# A nanobody against 5-carboxymethyl-2-hydroxymuconate isomerase

How does a binder grip a surface where polar side chains alternate with leucines? This site on 5-carboxymethyl-2-hydroxymuconate isomerase from Chitinivorax runs along a helical stretch and into a short loop and strand. Its serines, threonines and glutamines offer hydrogen bonds, but water offers them too, so a binder must cover nonpolar surface without leaving buried polar groups unpaired.

The target sequence, possibly one domain of the protein: MPHLILEYTANLHPHADRQALFHRLHETMMASGEFLLDEIKSRAICLDDYFVGAGGDHHAFAHLKIHMLDKRDGAVMARIAQSLLPVLSEAYQTALTSLQCQICVEVVPIRSDGYFKVVS

The starting nanobody: QVQLVESGGGLVQAGGSLRLSCAASGYTSGIKAVGWYRQAPGKERELVAGIIFEFDLPYYADSVKGRFTISRDNAKNTVYLQMNSLKPEDTAVYYCAANVRLDPTSLYWGQGTQVTVSS

This is the structural model for those sequences.
Amino acid sequence: MPHLILEYTANLHPHADRQALFHRLHETMMASGEFLLDEIKSRAICLDDYFVGAGGDHHAFAHLKIHMLDKRDGAVMARIAQSLLPVLSEAYQTALTSLQCQICVEVVPIRSDGYFKVVS
Amino acid sequence: QVQLVESGGGLVQAGGSLRLSCAASGYTSGIKAVGWYRQAPGKERELVAGIIFEFDLPYYADSVKGRFTISRDNAKNTVYLQMNSLKPEDTAVYYCAANVRLDPTSLYWGQGTQVTVSS
């Protein structure tokens, strides 16, 4: 564990390099002292179908969900998630400058007794 | 409504410096970000520097990184672009633009200020 899931509107595709972003997110997660680097797994999903407010091409959003085990204190989980918001914002700076762009980070606690893994 | 006025442009020799100012008035509390754009004759307008107010997070295009510094003074509702080590390639009209919360238009633009760098 953990899993990072980035969903982003298609008009954000040219505004960030996802591999470079994943590298920085993983470094920030590791710096918290809570995770081993090789356990952090990230993916991105490009959203072709999306709608914000009253619509329009000037709207964009990126939503990062951070799945981590619920054995941590809620304040620790929130602090870790908050530390990722500037990293996402930096990656999408050109969109935040030129579009009506929303950057969102959410912690998603996972039941420790419901998560299973095999490592080779 | 937001109104933006640029100042500080002019003629400078290569290697010189200029500081541009973007003074905002009107609904300034709604501004979320300010970008500096430039347009050279026959070229498209390009974003060269920006600042996101939430984190005071600066952005620089590769062509100006290390030479230009963006900053702001909240008390004066002004964003600055310090341009050092200027090159003839930096010659352009410079525009500031504000990204305003809850506004259906994309950006509010200033009138522009000319920067000319002689070799």

Numbering is sequential along each chain and follows no antibody scheme. All structures and binding outcomes here are computational estimates, and none has been measured. Each design is made from, and compared with, the parent, meaning the best design up to that point. Substitutions are always in the binder.

## CDR2 and its neighbours along the helix

What does Leu57Gln do in CDR2?

Result: It is expected to hurt badly, and the starting design remains the parent. Leu57 lies against the target's Ser89, Glu90 and Gln93, while its backbone hydrogen-bonds to Gln93. With glutamine, no reliable complex emerges. Although those target residues are polar, their carbon atoms probably make a surface better suited to leucine than to an amide.

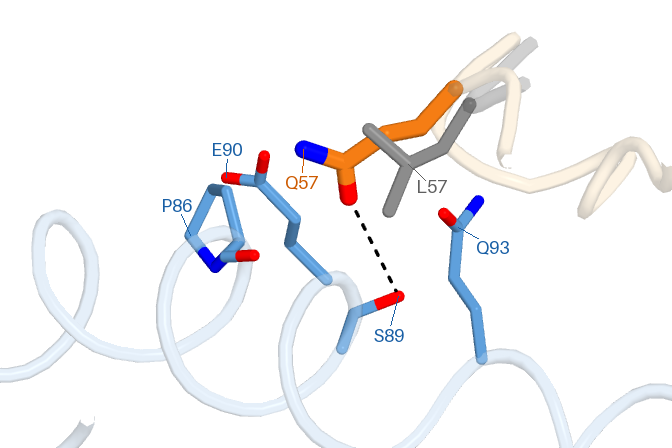
Leu57Gln beside the target's Ser89, Glu90 and Gln93, with the old side chain gray, the new one orange and target residues blue. The close-ups each come from a single predicted structure, whose polar contacts are dashed; the text goes by what most predictions agree on, which may be fewer bonds.

How does Gly35Phe in CDR1 fare with Phe55Lys in CDR2?

Result: The pair makes a much poorer predicted binder and is dropped. In the parent, Gly35 only grazes the target's Thr97, and Phe55 rests on its Leu85 and Ser89. The variant cannot be placed with confidence. A ring might crowd Thr97, and a charge is an unlikely partner for Leu85, but the two effects cannot be separated.

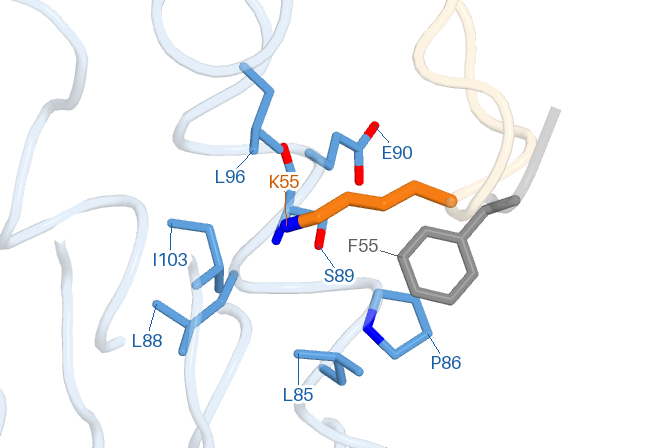
Phe55Lys laid onto the parent's pose, near the target's Leu85, Pro86 and Ser89.

What happens with Glu54Asp and Pro58Ala, both in CDR2?

Result: Predicted binding is essentially unchanged, and the parent stays. Neither acidic residue at binder position 54 has a lasting target contact. Ala58 keeps the hydrogen bond that Pro58 makes to the target's Gln93, as suits a bond made through the backbone. The binder's Lys32 loses its hydrogen bond to the target's Gln100 with no evident net cost.

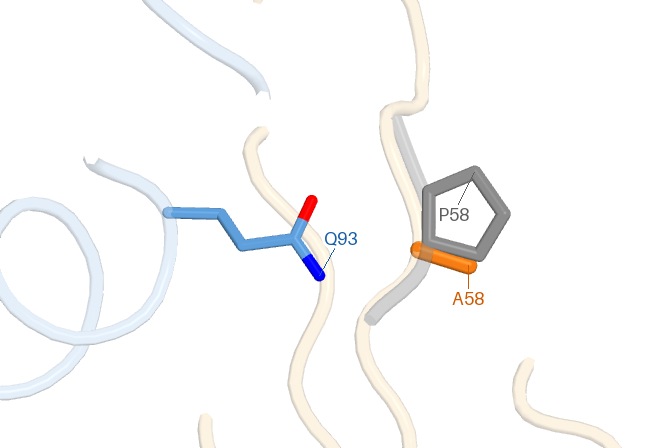
Pro58Ala next to the target's Gln93.

## CDR3 at the end of the helix

What comes of combining Asn99Glu and Val100Thr?

Result: Together they are expected to hurt severely, so neither is kept. The binder's Asn99 hydrogen-bonds to the target backbone at Leu96, Thr97 and Leu99, lies against Thr97 and also bonds to Gln100. Val100 adds a bond to that glutamine through its own backbone. The variant has no dependable binding pose. Glutamate is longer and cannot donate hydrogen bonds to backbone carbonyls as asparagine can, which is a plausible cause, though Val100Thr may contribute.

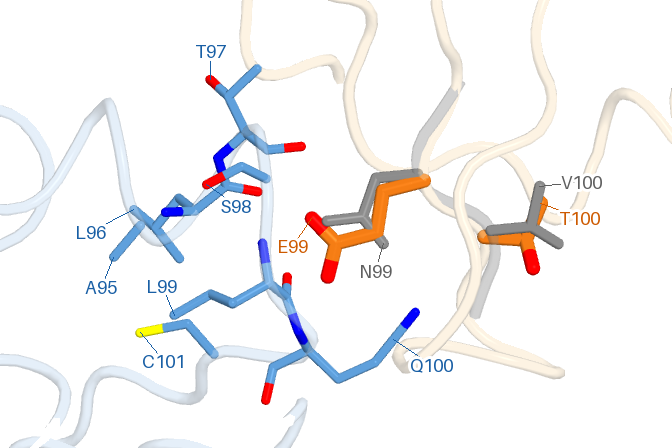
Asn99Glu and Val100Thr laid onto the parent's pose, beside the target's Leu96 through Gln100.

## The nonpolar side chains of CDR2

How does the binder respond to Leu57Ser?

Result: It becomes a far poorer predicted binder, and the parent keeps leucine. The packing on the target's Ser89, Glu90 and Gln93 gives way to an uncertain pose. A small polar residue now fares like the longer glutamine, suggesting that this position needs nonpolar bulk.

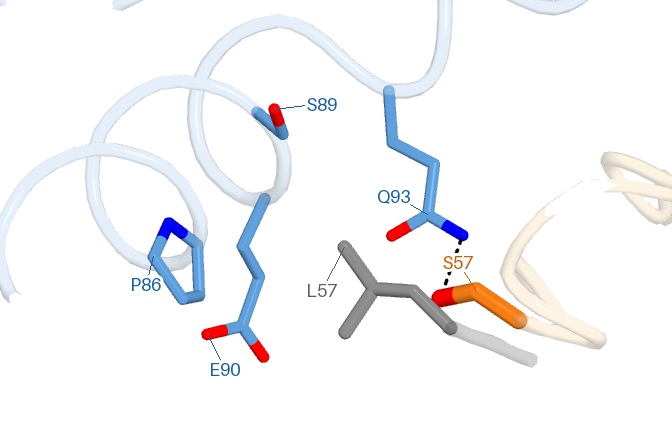
Leu57Ser with the target's Ser89, Glu90 and Gln93.

What is the effect of Phe55Thr?

Result: This substitution is expected to hurt greatly and is discarded. The phenyl ring covers the target's Leu85 and Ser89, whereas the threonine variant finds no convincing placement. Threonine is probably too short and polar to replace that broad contact. With only one change made, the loss can be traced to position 55.

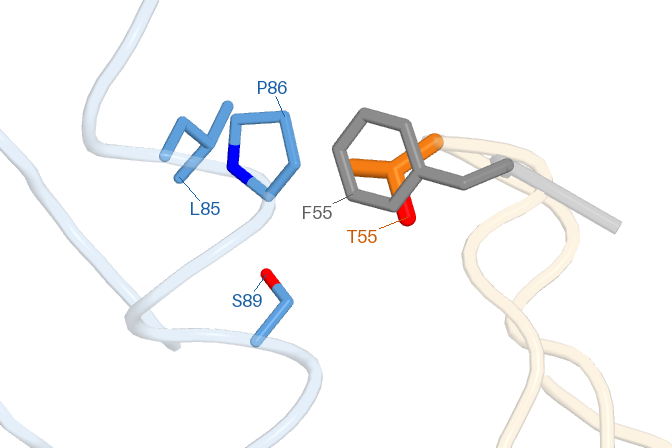
Phe55Thr near the target's Leu85, Pro86 and Ser89.

What follows from Ile52Val?

Result: It is a much better predicted binder and becomes the parent. Valine, one carbon smaller, touches the same target residues as isoleucine, Gln93 and Leu96. Nearby, the binder's Ala33 comes to rest on the target's Thr97, while Lys32 loses its bond to Gln100 and Leu57 its packing on Gln93. The smaller side chain may let the surfaces settle together, but the contacts alone do not explain so large a gain.

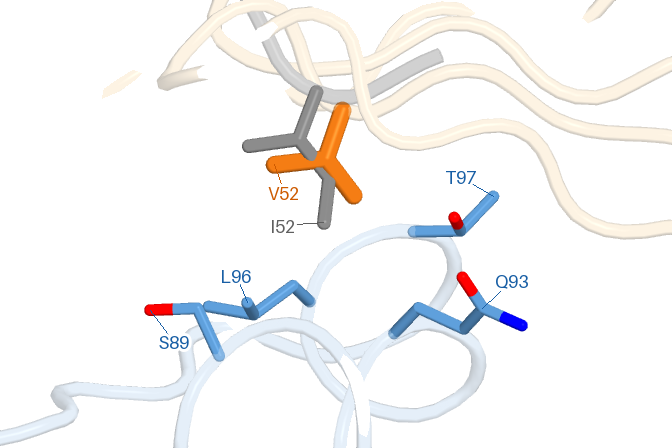
Ile52Val among the target's Ser89, Gln93, Leu96 and Thr97.

How does the Val52 parent take Gly35Arg with Phe55Tyr?

Result: The combination is expected to hurt heavily and is set aside. In this parent, Phe55 spans the target's Leu85, Pro86 and Ser89, and Gly35 just brushes Thr97. No trustworthy complex is obtained for the variant. Tyrosine adds only a hydroxyl, while arginine adds length and charge where there was no side chain, so crowding at position 35 is a reasonable but unproven suspect.

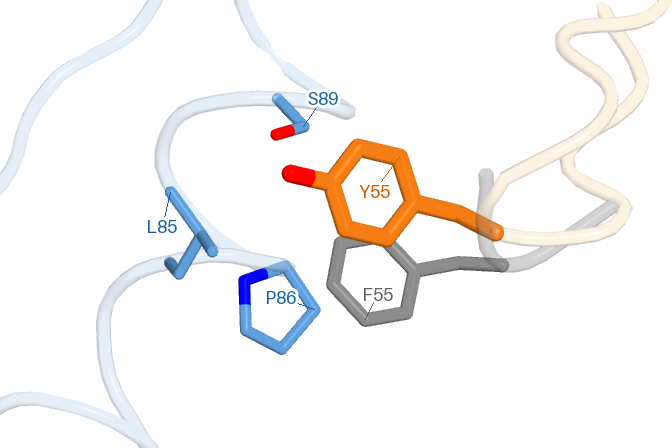
Phe55Tyr laid onto the parent's pose, with the target's Leu85, Pro86 and Ser89.

## CDR3 beside the target's loop and strand

What do Asp103Asn and Leu107Thr do together?

Result: They give a far poorer predicted binder, and the parent is retained. The binder's Asp103 has only a faint contact with the target's Gln100, and Asn103 has no persistent one. Leu107 lies on the target's Ser98; Thr107 instead hydrogen-bonds to Gln100, which the binder's Thr105 now also touches. Meanwhile the binder's Ala33 and Asn99 lose their packing on Thr97, and Asn99 loses its bond to Gln100. The new contacts seem a poor exchange for the old, whichever substitution drives the shift.

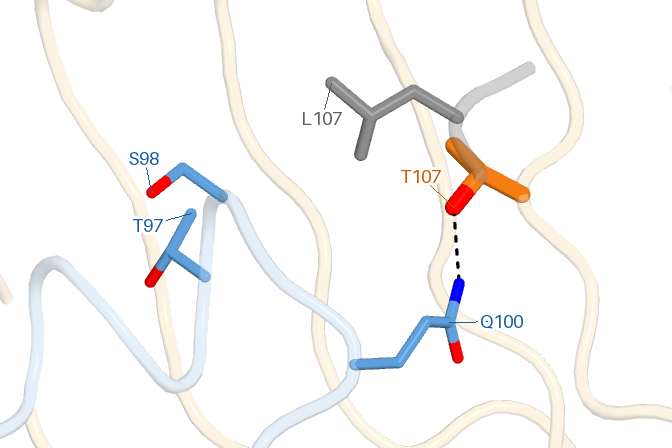
Leu107Thr beside the target's Thr97, Ser98 and Gln100.

## Facing the target's Gln93 and Thr97

What is the outcome of Val34Ile in CDR1 with Pro58Ile in CDR2?

Result: The pair is expected to help, and both join Val52 in a new parent. Binder position 34 barely reaches the target's Thr97 before or after. Pro58 has only a marginal contact with the target's Gln93 in the outgoing parent, whereas Ile58 makes a backbone hydrogen bond to it, and the binder's Leu57 packs on it again. Removing proline's ring may let CDR2 sit better. However, the earlier design containing Pro58Ala brought no gain, and neither isoleucine is tested alone.

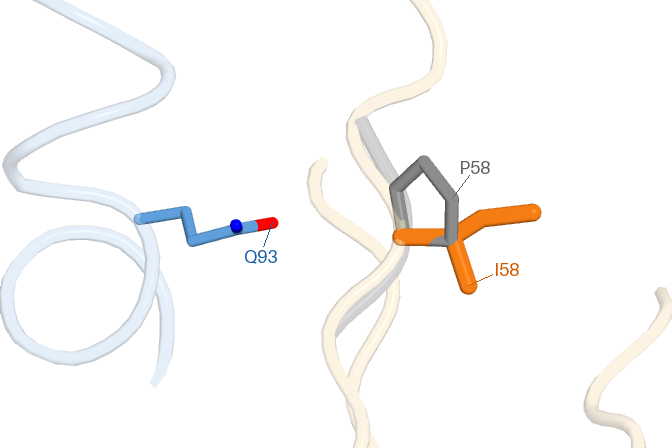
Pro58Ile next to the target's Gln93.

How does Gly50Tyr in CDR2 fare?

Result: Its predicted binding is far poorer, so the parent stands. Gly50 lightly touches the target's Thr97, and with tyrosine the model settles on no clear pose. A faint contact at glycine need not mean spare room: the target may approach closely because no side chain is in the way.

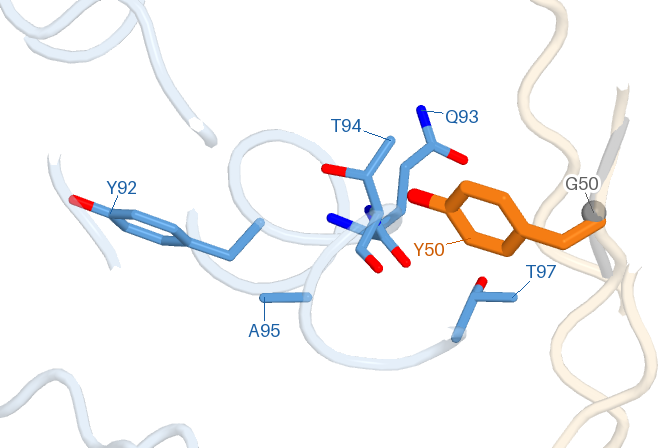
Gly50Tyr laid onto the parent's pose, near the target's Gln93, Thr94 and Thr97.

What about Ala33Val in CDR1 with Gly50Ala?

Result: These are expected to hurt badly and are not carried forward. The binder's Ala33 packs against the target's Thr97, which Gly50 also skims. Each substitution adds little bulk, yet the complex becomes uncertain. Both enlarge residues facing the same threonine, suggesting a tight fit, though either could be responsible.

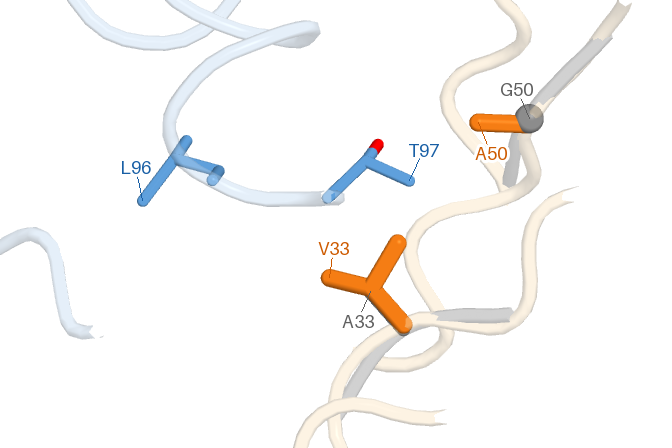
Ala33Val and Gly50Ala laid onto the parent's pose, with the target's Leu96 and Thr97.

What does Gly50Thr do on its own?

Result: This is a much poorer predicted binder, and glycine stays. The glancing contact with the target's Thr97 is replaced by no reliable pose. Threonine is far smaller than tyrosine but has the same outcome. Position 50 may lack room for a side chain, or may need a backbone shape that favors glycine.

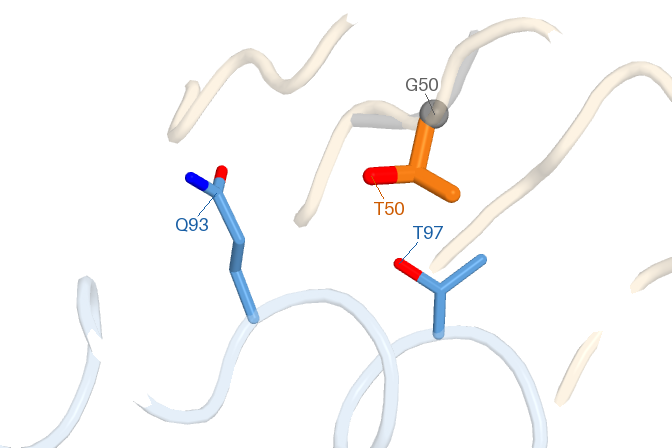
Gly50Thr laid onto the parent's pose, near the target's Gln93 and Thr97.

## Across CDR1 and CDR2

What results from Ala33Ser and Leu57Val?

Result: The pair is expected to hurt considerably and is rejected. Ser33 trades alanine's packing on the target's Thr97 for a hydrogen bond to the backbone of Leu96. Val57 still touches the target's Ser89, Glu90 and Gln93. The binder's Lys32 gains a bond to Gln100 and its Ser106 meets His58, but Ile58 loses its backbone bond to Gln93 and Asn99 its packing on Thr97. The added contacts apparently cannot make up for a looser fit around Gln93 and Thr97, and neither substitution can be singled out.

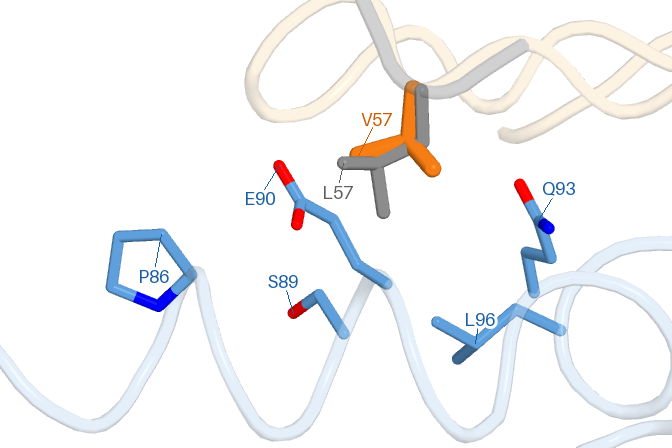
Leu57Val against the target's Ser89, Glu90 and Gln93.

How do Phe55Met and Tyr59Phe fare together in CDR2?

Result: They make a far poorer predicted binder, leaving the parent in place. Met55 keeps the ring's contacts with the target's Pro86 and Ser89 but misses Leu85. Phe59 lies on the target's Gln93 and Thr94 as tyrosine does, yet the binder's backbone bonds to Gln93 from both positions 58 and 59 disappear. Since those bonds do not use tyrosine's hydroxyl, their loss suggests a shift of the loop, which either substitution might cause.

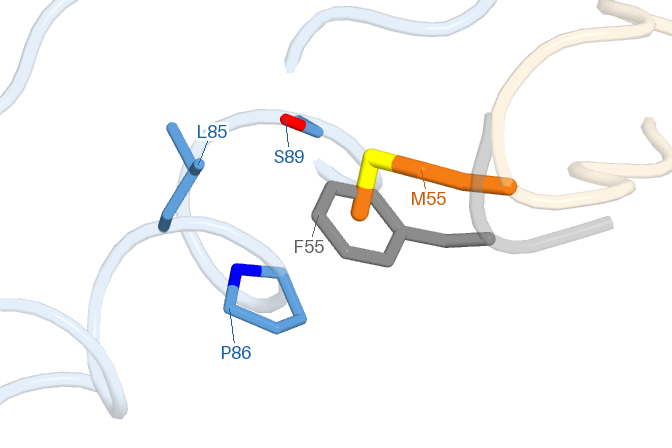
Phe55Met with the target's Leu85, Pro86 and Ser89.

What happens when Lys32Arg in CDR1 accompanies Gly50Ala?

Result: The combination is expected to hurt severely and is dropped. Lys32 sits at the fringe of the target's Leu96, Leu99, Gln100 and Cys101, and Gly50 at the fringe of Thr97. The variant cannot be positioned reliably. Arginine preserves the charge, and every design that replaces Gly50 has fared poorly, which points toward the alanine without clearing the arginine.

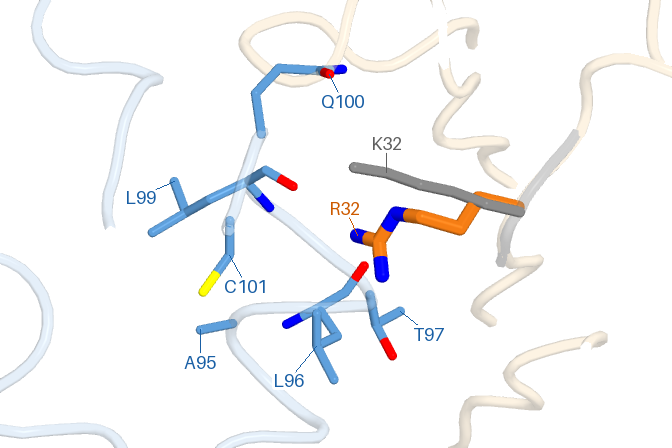
Lys32Arg laid onto the parent's pose, near the target's Leu96, Leu99, Gln100 and Cys101.

What is the effect of Gly35His with Tyr59Leu?

Result: A much poorer predicted binder emerges, and the parent is unchanged. Tyr59 covers the target's Gln93 and Thr94 and bonds to Gln93 through its backbone, while Gly35 just reaches Thr97. The variant has no well-defined complex. Leucine lacks the flat ring, and histidine may crowd Thr97; either could account for the loss.

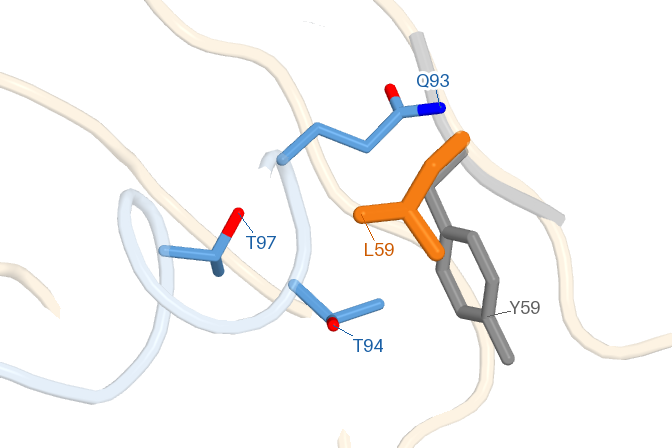
Tyr59Leu laid onto the parent's pose, with the target's Gln93, Thr94 and Thr97.

How does CDR1 take Ala33Leu with Ile34Tyr?

Result: The pair is expected to hurt greatly, and neither is adopted. Ala33 sits directly on the target's Thr97, with Ile34 barely in contact, and the enlarged variant yields no credible pose. Leucine may obstruct the threonine, or tyrosine may disturb the nanobody's own packing.

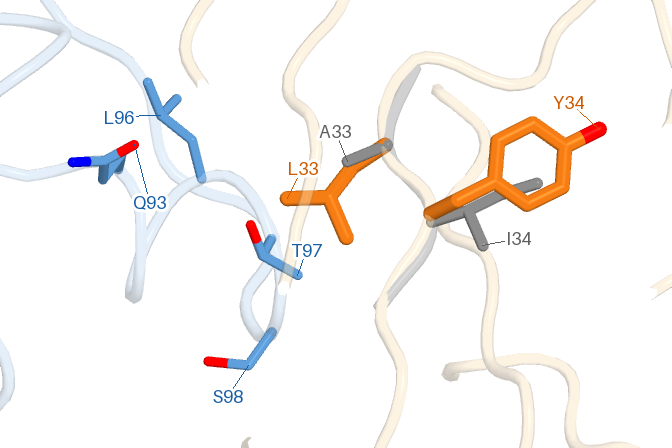
Ala33Leu and Ile34Tyr laid onto the parent's pose, near the target's Gln93, Leu96 and Thr97.

## The whole interface

The best design carries Val34Ile, Ile52Val and Pro58Ile. It is a far better predicted binder than the start, and its interface is modelled with confidence.

Its sequence: QVQLVESGGGLVQAGGSLRLSCAASGYTSGIKAIGWYRQAPGKERELVAGIVFEFDLIYYADSVKGRFTISRDNAKNTVYLQMNSLKPEDTAVYYCAANVRLDPTSLYWGQGTQVTVSS

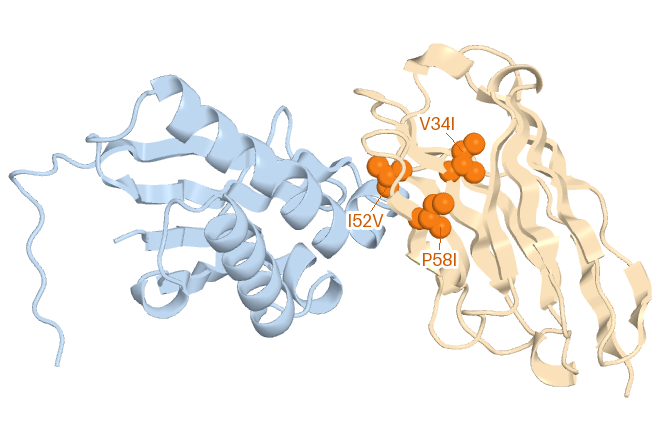
The final complex, with the target pale blue, the binder pale orange and side chains that differ from the start as orange spheres.

What does this target want from a binder?

Along the helix, the predictions favor nonpolar cover: the binder's Phe55 on the target's Leu85, Pro86 and Ser89, Leu57 on Ser89, Glu90 and Gln93, and the compact Val52 on Leu96. The binder's Tyr59 lays its ring over Gln93 and Thr94, and both it and Ile58 hydrogen-bond to Gln93 through their backbones. Isoleucines at 34 and 58 are favored as a pair.

Around the target's Thr97, they favor small binder residues, Ala33, Gly35 and Gly50, with framework Leu47 resting on Thr94 and Thr97. The evidence is firmest for Gly50, since positions 33 and 35 change only alongside others. Beyond the helix, the favored arrangement has the binder's Asn99 offering a neutral amide to the target backbone, Val100 bonding to Gln100 through its own backbone, and Leu107 covering Ser98.

The predictions argue against polar replacements at binder positions 55 and 57, added bulk facing Thr97, and new hydrogen bonds that come at the expense of the fit around Gln93 and Thr97.